A phenylalanine in one of the target's helices, facing the nanobody's third binding loop (CDR3), marked a site of mixed hydrophobic and acidic side chains. The target was a plasmid stabilization protein from Moraxella. All structures and effects on binding described here were calculated, and none was measured.

Target sequence: MNNITYTVVYEPRVLDALTEISFYYAEKGGQELADKMFDNIVMQLDKLEFMPFGCQKTDFCEDIRRMVIKTPPYLAYYTVVETQVRILELIHASKDQDLIRQKYENF

Starting nanobody: QVQLQESGGGLVQPGGSLRLSCAASGSFSVNASVGWYRQAPGKQREPVAISFNGQIIKYAEPVKGRFTISRDNAQNKVYLQMNSLKPEDTAVYYCWLISYETIKYSWGQGTQVTVSS

Co-folded model of the target and the binder:
């Protein structure tokens, strides 16, 4: 019997966000802090390989789910297509989420 | 696995210039983030310059106006032009990248830059 395994893939804008987060923490507290924050984000997203449907769906699109990452405080929006978990956005938890709603309301 | 090799370091007098080059051993995505860090003796490694997505560039405050990062995605190379060098710029300079495929930093072995009269 085969276990279903999902592959986490990232939209390019999410790579940009990860890079900016890394640069920010490196300037604030050095490279070791930046590595820890980067690794924490990726580790949380990697959980989606096994539990892609565990996070709450957004209220504006049934196909988009939101993961809350507490440290550092970010929100990851993703969708599941076949065996892929596609990370669509990574934004700071303090940002207004209406822009995400507008972008994806007709997704 | 991408391997990075820096070159172009050396000894230079204050006010001089150096151009660092970083070659990647395989293709990296145009979406890869690449850049330069440096580490002076007894200090943590610190960011110098990064290039996102080929278009967005950030510099650390101590090097703004003096250093310029550029990249050649077709040849998988990253450059750092360092002008108006100061003794404070003395460090080992490391090339790095984050690629879509790995989502981890890849680091070069470093090249020494020494600015001394």
């Amino acid at each position: 019997m085969n276990n279903i395994t999902y592959t986490v893939v990232y939209e390019p804008r999410v790579l940009d966000a990860l890079t900016e987060i890394s640069f920010y923490y490196a300037e604030k507290g050095g490279q070791e802090l930046a590595d820890k924050m980067f690794d924490n984000i990726v580790m949380q997203l990697d959980k989606l390989e096994f539990m892609p449907f565990g996070c709450q769906k957004t209220d504006f699109c049934e196909d988009i789910r939101r993961m809350v990452i507490k440290t550092p405080p970010y929100l990851a929006y993703y969708t599941v297509v076949e065996t892929q978990v596609r990370i669509l956005e990574l934004i700071h938890a303090s940002k207004d989420q209406d822009l995400i709603r507008q972008k994806y309301e007709n997704f | 696995q991408v391997q990075l090799q820096e070159s172009g370091g050396g000894l230079v007098q204050p006010g001089g210039s150096l151009r660092l080059s970083c070659a990647a051993s395989g293709s990296f995505s145009v979406n890869a983030s690449v850049g330069w860090y440096r580490q002076a003796p007894g200090k943590q490694r610190e960011p110098v310059a990064i290039s996102f997505n080929g278009q967005i560039i950030k510099y650390a405050e101590p090097v703004k106006g003096r250093f310029t990062i550029s990249r050649d995605n077709a040849q998988n190379k990253v450059y750092l032009q360092m002008n108006s060098l100061k003794p404070e710029d003395t460090a080992v300079y490391y090339c790095w990248l984050i690629s879509y495929e790995t989502i981890k930093y890849s680091w070069g072995q470093g090249t020494q830059v020494t600015v001394s009269s």

That phenylalanine was target Phe38. At the start, the binder's CDR3 lay against it and target Tyr10 and Leu15, while CDR2 covered target Thr19, Glu20 and Phe23. Residues are numbered sequentially along each chain, without an antibody scheme. Each variant was compared with the baseline, the best design up to that point.

## Variant 1: position 98

With asparagine in place of binder Ile98 in CDR3, predicted affinity was lower. Isoleucine had packed against target Phe38, whereas the variant could not be placed reliably on the target. A polar amide was probably a poor partner for the aromatic ring.

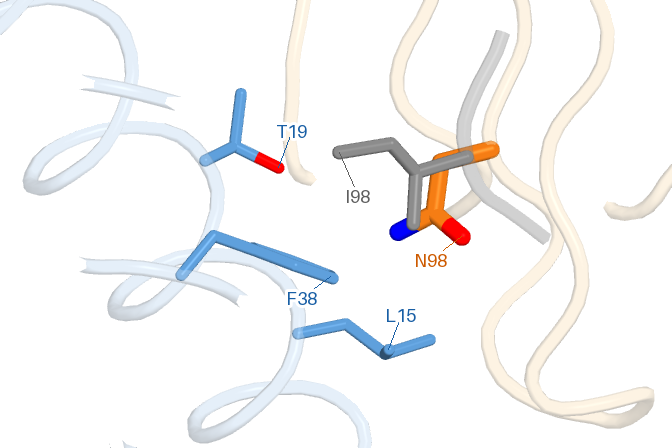
Asparagine in place of Ile98, overlaid on the earlier pose near target Leu15, Thr19 and Phe38, with the old side chain gray, the new one orange and target residues blue. Only one of the repeated predictions is pictured each time, with dashes for its possible hydrogen bonds; the text follows the consensus of the predictions, so the two can differ.

## Variant 2: positions 52 and 99

Leucine in place of binder Phe52 and asparagine in place of Ser99 were together predicted to be beneficial. In CDR2, Leu52 kept the ring's contacts with target Thr19 and Glu20 and added Asp16, which also gained a hydrogen bond from binder Ser33. Ser99 had only grazed target Leu15, and Asn99 made no lasting contact. Leucine may have fitted the helix better, though its effect was not isolated. This became the baseline.

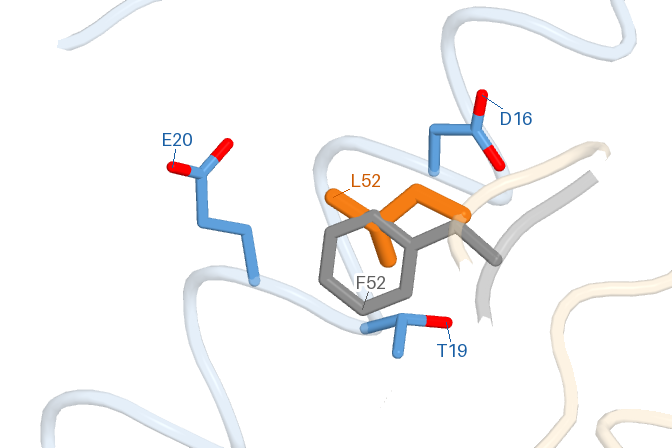
Leucine in place of Phe52, with target Asp16, Thr19 and Glu20.

## Variant 3: positions 52, 59, 98 and 105

The binder received valine in place of Leu52, leucine in place of Tyr59, arginine in place of Ile98 and tryptophan in place of Tyr105, and predicted affinity fell. Arg98 formed a salt bridge with target Asp16 and hydrogen bonds to Thr19 and the Leu15 backbone, but gave up packing against Leu18 and Phe38. Trp105 lost the hydrogen bond to target Ser22 and only brushed Phe38. Val52 retained just Asp16, Leu59 stayed peripheral, and binder Asn53 lost its backbone bond to Asp16. The new polar contacts apparently could not repay these losses.

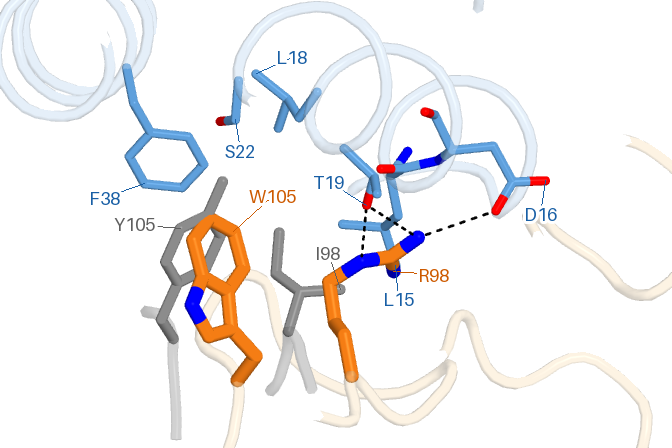
Arginine in place of Ile98 and tryptophan in place of Tyr105, with target Leu15, Asp16, Leu18, Thr19, Ser22 and Phe38.

## Variant 4: position 105

Phenylalanine in place of binder Tyr105 raised predicted affinity and was carried forward. Removing the hydroxyl cost the hydrogen bond to target Ser22, but the ring now packed against Thr19 and Ser22 as well as Phe38. Binder Trp107 also met target Gln31. A hydrogen bond must offset the water it displaces, and this one seemed worth less than the closer packing.

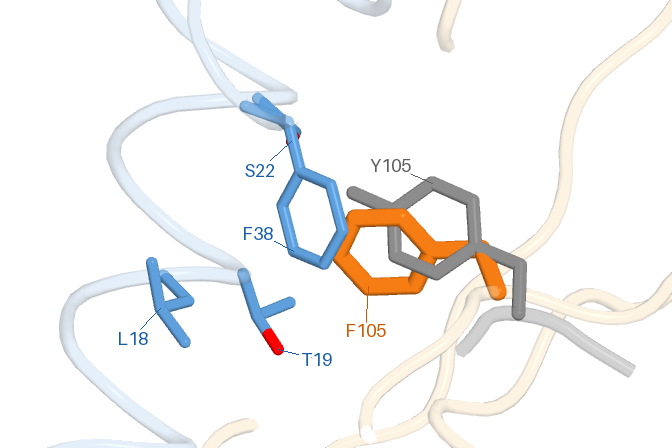
Phenylalanine in place of Tyr105, with target Leu18, Thr19, Ser22 and Phe38.

## Variant 5: positions 50 and 103

Methionine in place of binder Ile50, with serine in place of Ile103, was predicted to be strongly deleterious. Ile50 in CDR2 had rested on target Thr19 and Phe23, and Ile103 in CDR3 on Tyr10. No dependable binding geometry remained. Serine removed hydrophobic surface and methionine added flexibility, so either or both could have been responsible.

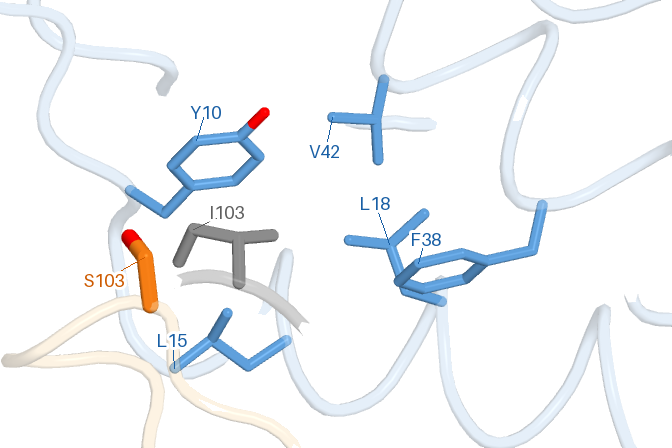
Serine in place of Ile103, overlaid on the earlier pose near target Tyr10, Leu15, Leu18, Phe38 and Val42.

## Variant 6: position 54

Predicted affinity was lower with leucine in place of binder Gly54 in CDR2. Glycine had made no persistent contact, while leucine touched target Arg13 and bonded to Asp16 through its backbone. Across the interface, binder Phe105 lost target Thr19. Hydrophobic bulk may have suited this charged spot poorly, or disturbed the loop.

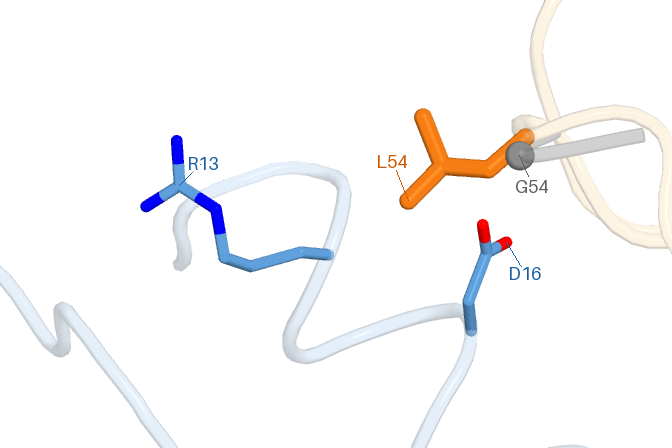
Leucine in place of Gly54, with target Arg13 and Asp16.

## Variant 7: positions 100 and 105

Glutamate in place of binder Tyr100 and methionine in place of Phe105 were predicted to be neutral as a pair, and were not kept. Glu100 lay against target Leu15 as tyrosine had. Met105 held Phe38 but released Thr19 and Ser22. Possibly in compensation, binder Ile98 reached target Leu18 and Thr19, and binder Ile103 reached Val42.

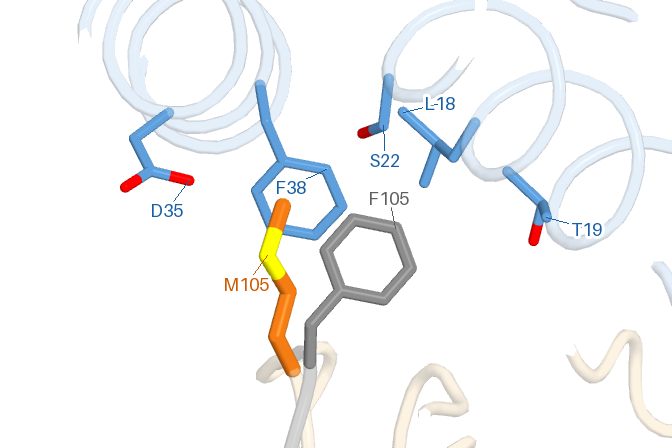
Methionine in place of Phe105, with target Leu18, Thr19, Ser22, Asp35 and Phe38.

## Variant 8: positions 32, 33, 98 and 103

Serine in place of binder Ala32, proline in place of Ser33, leucine in place of Ile98 and valine in place of Ile103 gave higher predicted affinity and a new baseline. In CDR1, Pro33 gave up hydrogen bonds to target Asp16 and Thr19 and packed against Leu15 and Thr19, while position 32 stayed clear of the target. Leu98 and Val103 kept target Phe38 and Tyr10, respectively, and both added Leu15. Binder Asn31 gained target Pro12, and Phe105 lost Thr19. Enclosing Leu15 with three nonpolar side chains plausibly explained the gain, but no single substitution could be credited.

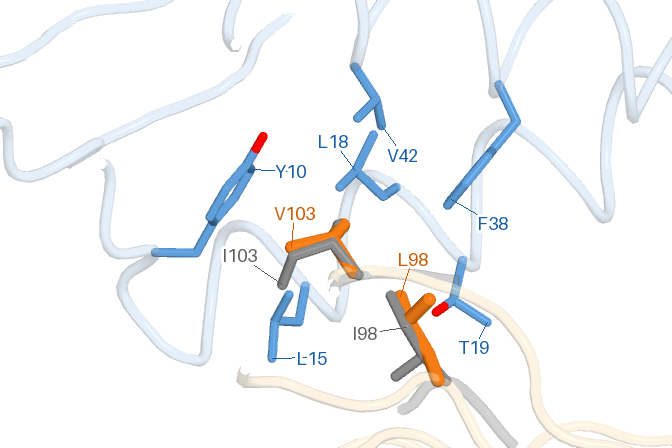
Valine in place of Ile103 and leucine in place of Ile98, with target Tyr10, Leu15, Leu18, Thr19, Phe38 and Val42.

## Variant 9: positions 52 and 98

Pairing methionine in place of binder Leu52 with isoleucine in place of Leu98 lowered predicted affinity. Met52 touched the same target residues, Asp16, Thr19 and Glu20. Ile98 kept target Phe38 but exchanged Leu15 for Thr19. Poorer coverage of Leu15 was one possible cause, and methionine's flexibility another.

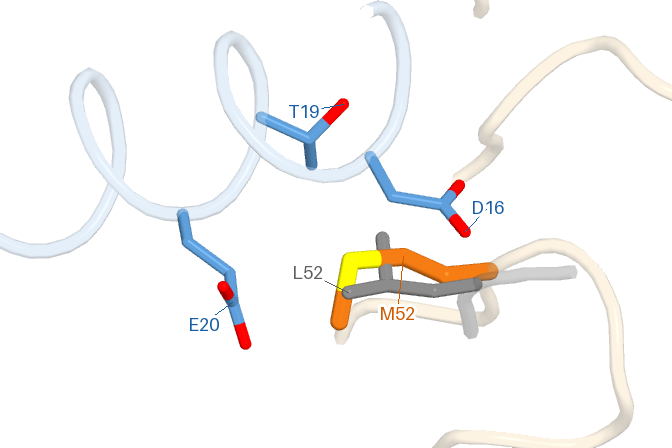
Methionine in place of Leu52, with target Asp16, Thr19 and Glu20.

## Variant 10: positions 55 and 100

Glycine in place of binder Gln55 and proline in place of Tyr100 were predicted to be beneficial, and both joined the baseline. Position 55 remained off the target, and proline, like tyrosine, only skimmed target Leu15. Binder Asn53 gained packing against target Asp16. These contacts explained little, although both substitutions could have altered loop shape.

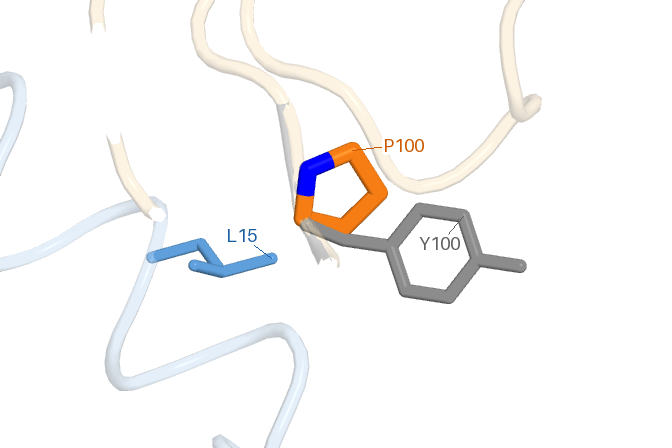
Proline in place of Tyr100, with target Leu15.

## Variant 11: positions 33 and 103

Asparagine in place of binder Pro33, alongside isoleucine in place of Val103, was predicted to be deleterious. Asn33 hydrogen-bonded to target Asp16, Thr19 and the Leu15 backbone, but lost proline's packing against Leu15. Ile103 extended from target Tyr10 to Phe38 and Val42. Despite these extra contacts, losing proline's rigidity and nonpolar surface may have mattered more.

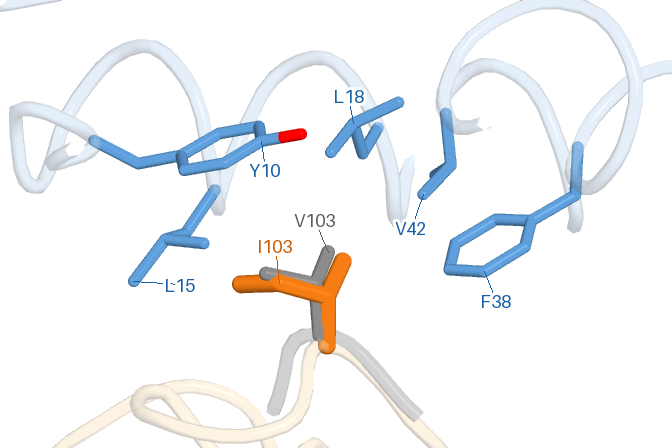
Isoleucine in place of Val103, with target Tyr10, Leu15, Leu18, Phe38 and Val42.

## Variant 12: positions 31 and 53

Predicted affinity was essentially unchanged with isoleucine in place of binder Asn31 and leucine in place of Asn53, so the baseline stood. Position 31 lost target Pro12. Leu53 packed against Pro12 and Asp16, shedding asparagine's side-chain hydrogen bonds to them but keeping the backbone bond to Asp16. Binder Gly54 also bonded to Asp16, while binder Ile50 and Lys58 gained target Glu20 and Phe23, respectively. Gains and losses seemed to cancel.

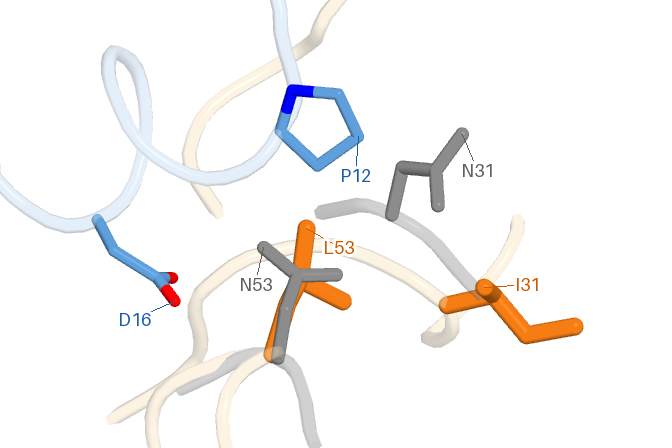
Leucine in place of Asn53 and isoleucine in place of Asn31, with target Pro12 and Asp16.

## Variant 13: positions 52 and 59

Valine in place of binder Leu52 and asparagine in place of Tyr59 were predicted to be neutral and were set aside. The shorter Val52 kept target Asp16 and Thr19 but missed Glu20, which binder Ile50 picked up, perhaps making good the loss. Position 59 remained at the fringe of target Phe23. Binder Lys58 gained Phe23, and in the framework, Glu61 gained a hydrogen bond to target Glu27 while Gln44 lost one to Gln31.

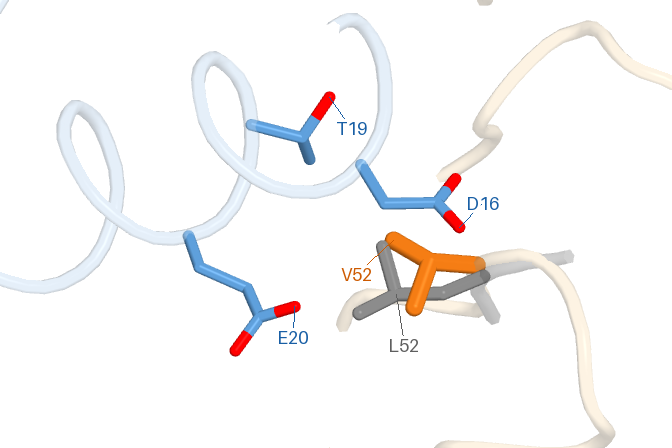
Valine in place of Leu52, with target Asp16, Thr19 and Glu20.

## Variant 14: positions 53 and 54

With leucine in place of binder Asn53 and serine in place of Gly54, predicted affinity was higher, and the pair was retained. Leu53 again traded side-chain hydrogen bonds for packing at target Pro12 and Asp16, and both backbones now bonded to Asp16. Binder Ile50 gained target Glu20, Lys58 shifted its packing from Glu20 to Phe23, and binder Glu61 bonded to Glu27. Similar contacts had appeared in the neutral variant 12, so the difference may have come from adding Ser54 or keeping Asn31.

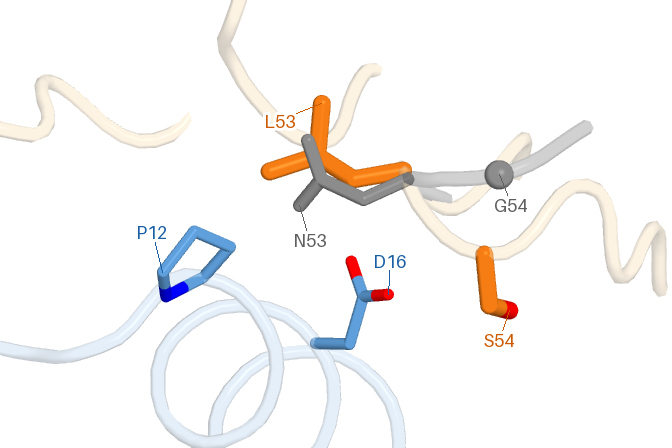
Leucine in place of Asn53 and serine in place of Gly54, with target Pro12 and Asp16.

## Variant 15: position 105

Lysine in place of binder Phe105 left predicted affinity about level and was not adopted. Its hydrocarbon stem still lay against target Phe38, and its amine formed a salt bridge with Asp35. Binder Arg45 lost its own bridge to Asp35, so one charge pair probably just replaced another. Binder Gln44 also gained a hydrogen bond to the target's Glu32 backbone.

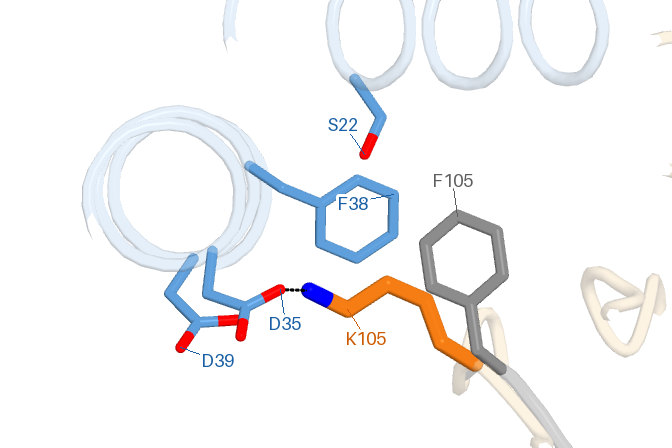
Lysine in place of Phe105, with target Ser22, Asp35, Phe38 and Asp39.

## Variant 16: position 54

Isoleucine in place of binder Ser54 was predicted to be deleterious. The backbone bond to target Asp16 survived, but the larger side chain added no contact, and framework Arg45 lost target Gln31 and Asp35. As with leucine earlier, bulk here coincided with distant losses, suggesting a shift in how the binder sat.

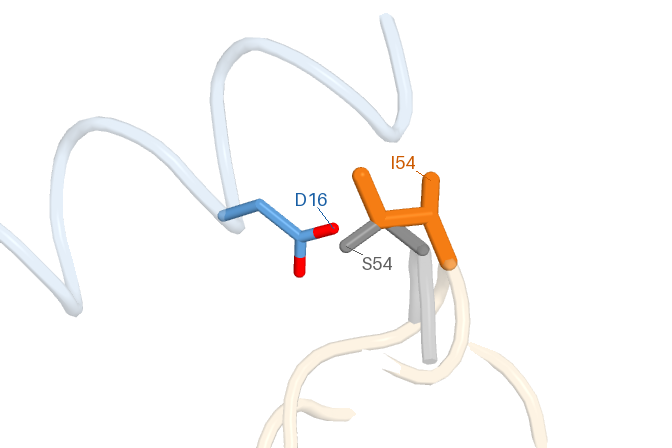
Isoleucine in place of Ser54, with target Asp16.

## Variant 17: positions 58 and 98

Predicted affinity was far lower with methionine in place of binder Lys58 and aspartate in place of Leu98. Lys58 had formed a salt bridge with target Glu20 and leaned on Phe23, while Leu98 had spanned Leu15 and Phe38. The modelled complex no longer had a trustworthy arrangement. Removing a charge pair and placing an acid against hydrophobic residues were both plausible causes.

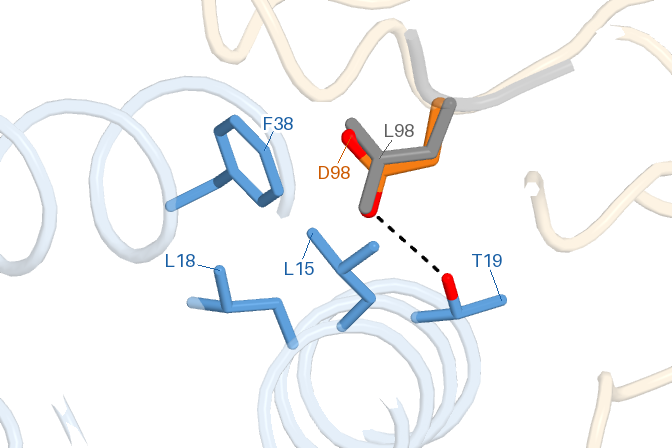
Aspartate in place of Leu98, with target Leu15, Leu18, Thr19 and Phe38.

## The resulting design

Variant 14 was the best overall, with far higher predicted affinity than the start and a confidently modelled interface. It carried the substitutions from variants 2, 4, 8, 10 and 14.

Final nanobody: QVQLQESGGGLVQPGGSLRLSCAASGSFSVNSPVGWYRQAPGKQREPVAISLLSGIIKYAEPVKGRFTISRDNAQNKVYLQMNSLKPEDTAVYYCWLLNPETVKFSWGQGTQVTVSS

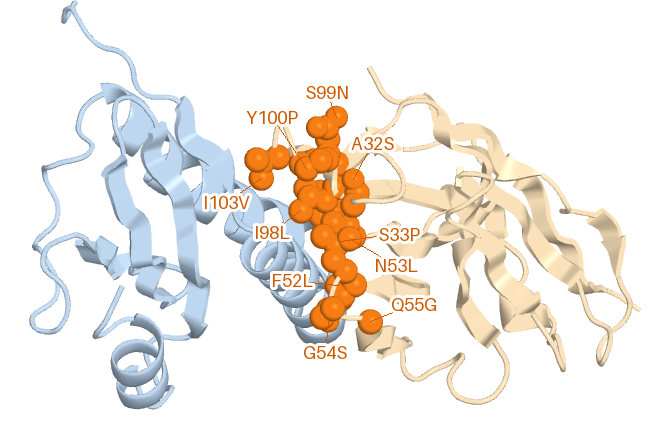
The whole final complex, with the target pale blue, the binder pale orange and side chains that differ from the start as orange spheres.

## What the predictions favored

The predictions favored nonpolar cover for target Leu15, Phe38 and Tyr10, supplied by binder Pro33, Leu98 and Val103. Binder position 105 did better with phenylalanine than tyrosine, though lysine was tolerated against Phe38.

Along target Pro12, Asp16, Thr19, Glu20 and Phe23, the favored design used aliphatic side chains at binder positions 50, 52 and 53, a small residue at 54, and backbone hydrogen bonds to Asp16. Binder Lys58 and Arg45 paired with target Glu20 and Asp35, although neither was substituted alone.

The predictions argued against polar or charged residues at binder position 98, bulky hydrophobic ones at 54 and, less directly, serine at 103 together with methionine at 50. Extra hydrogen bonds repeatedly failed to raise predicted affinity when they came at the expense of hydrophobic packing.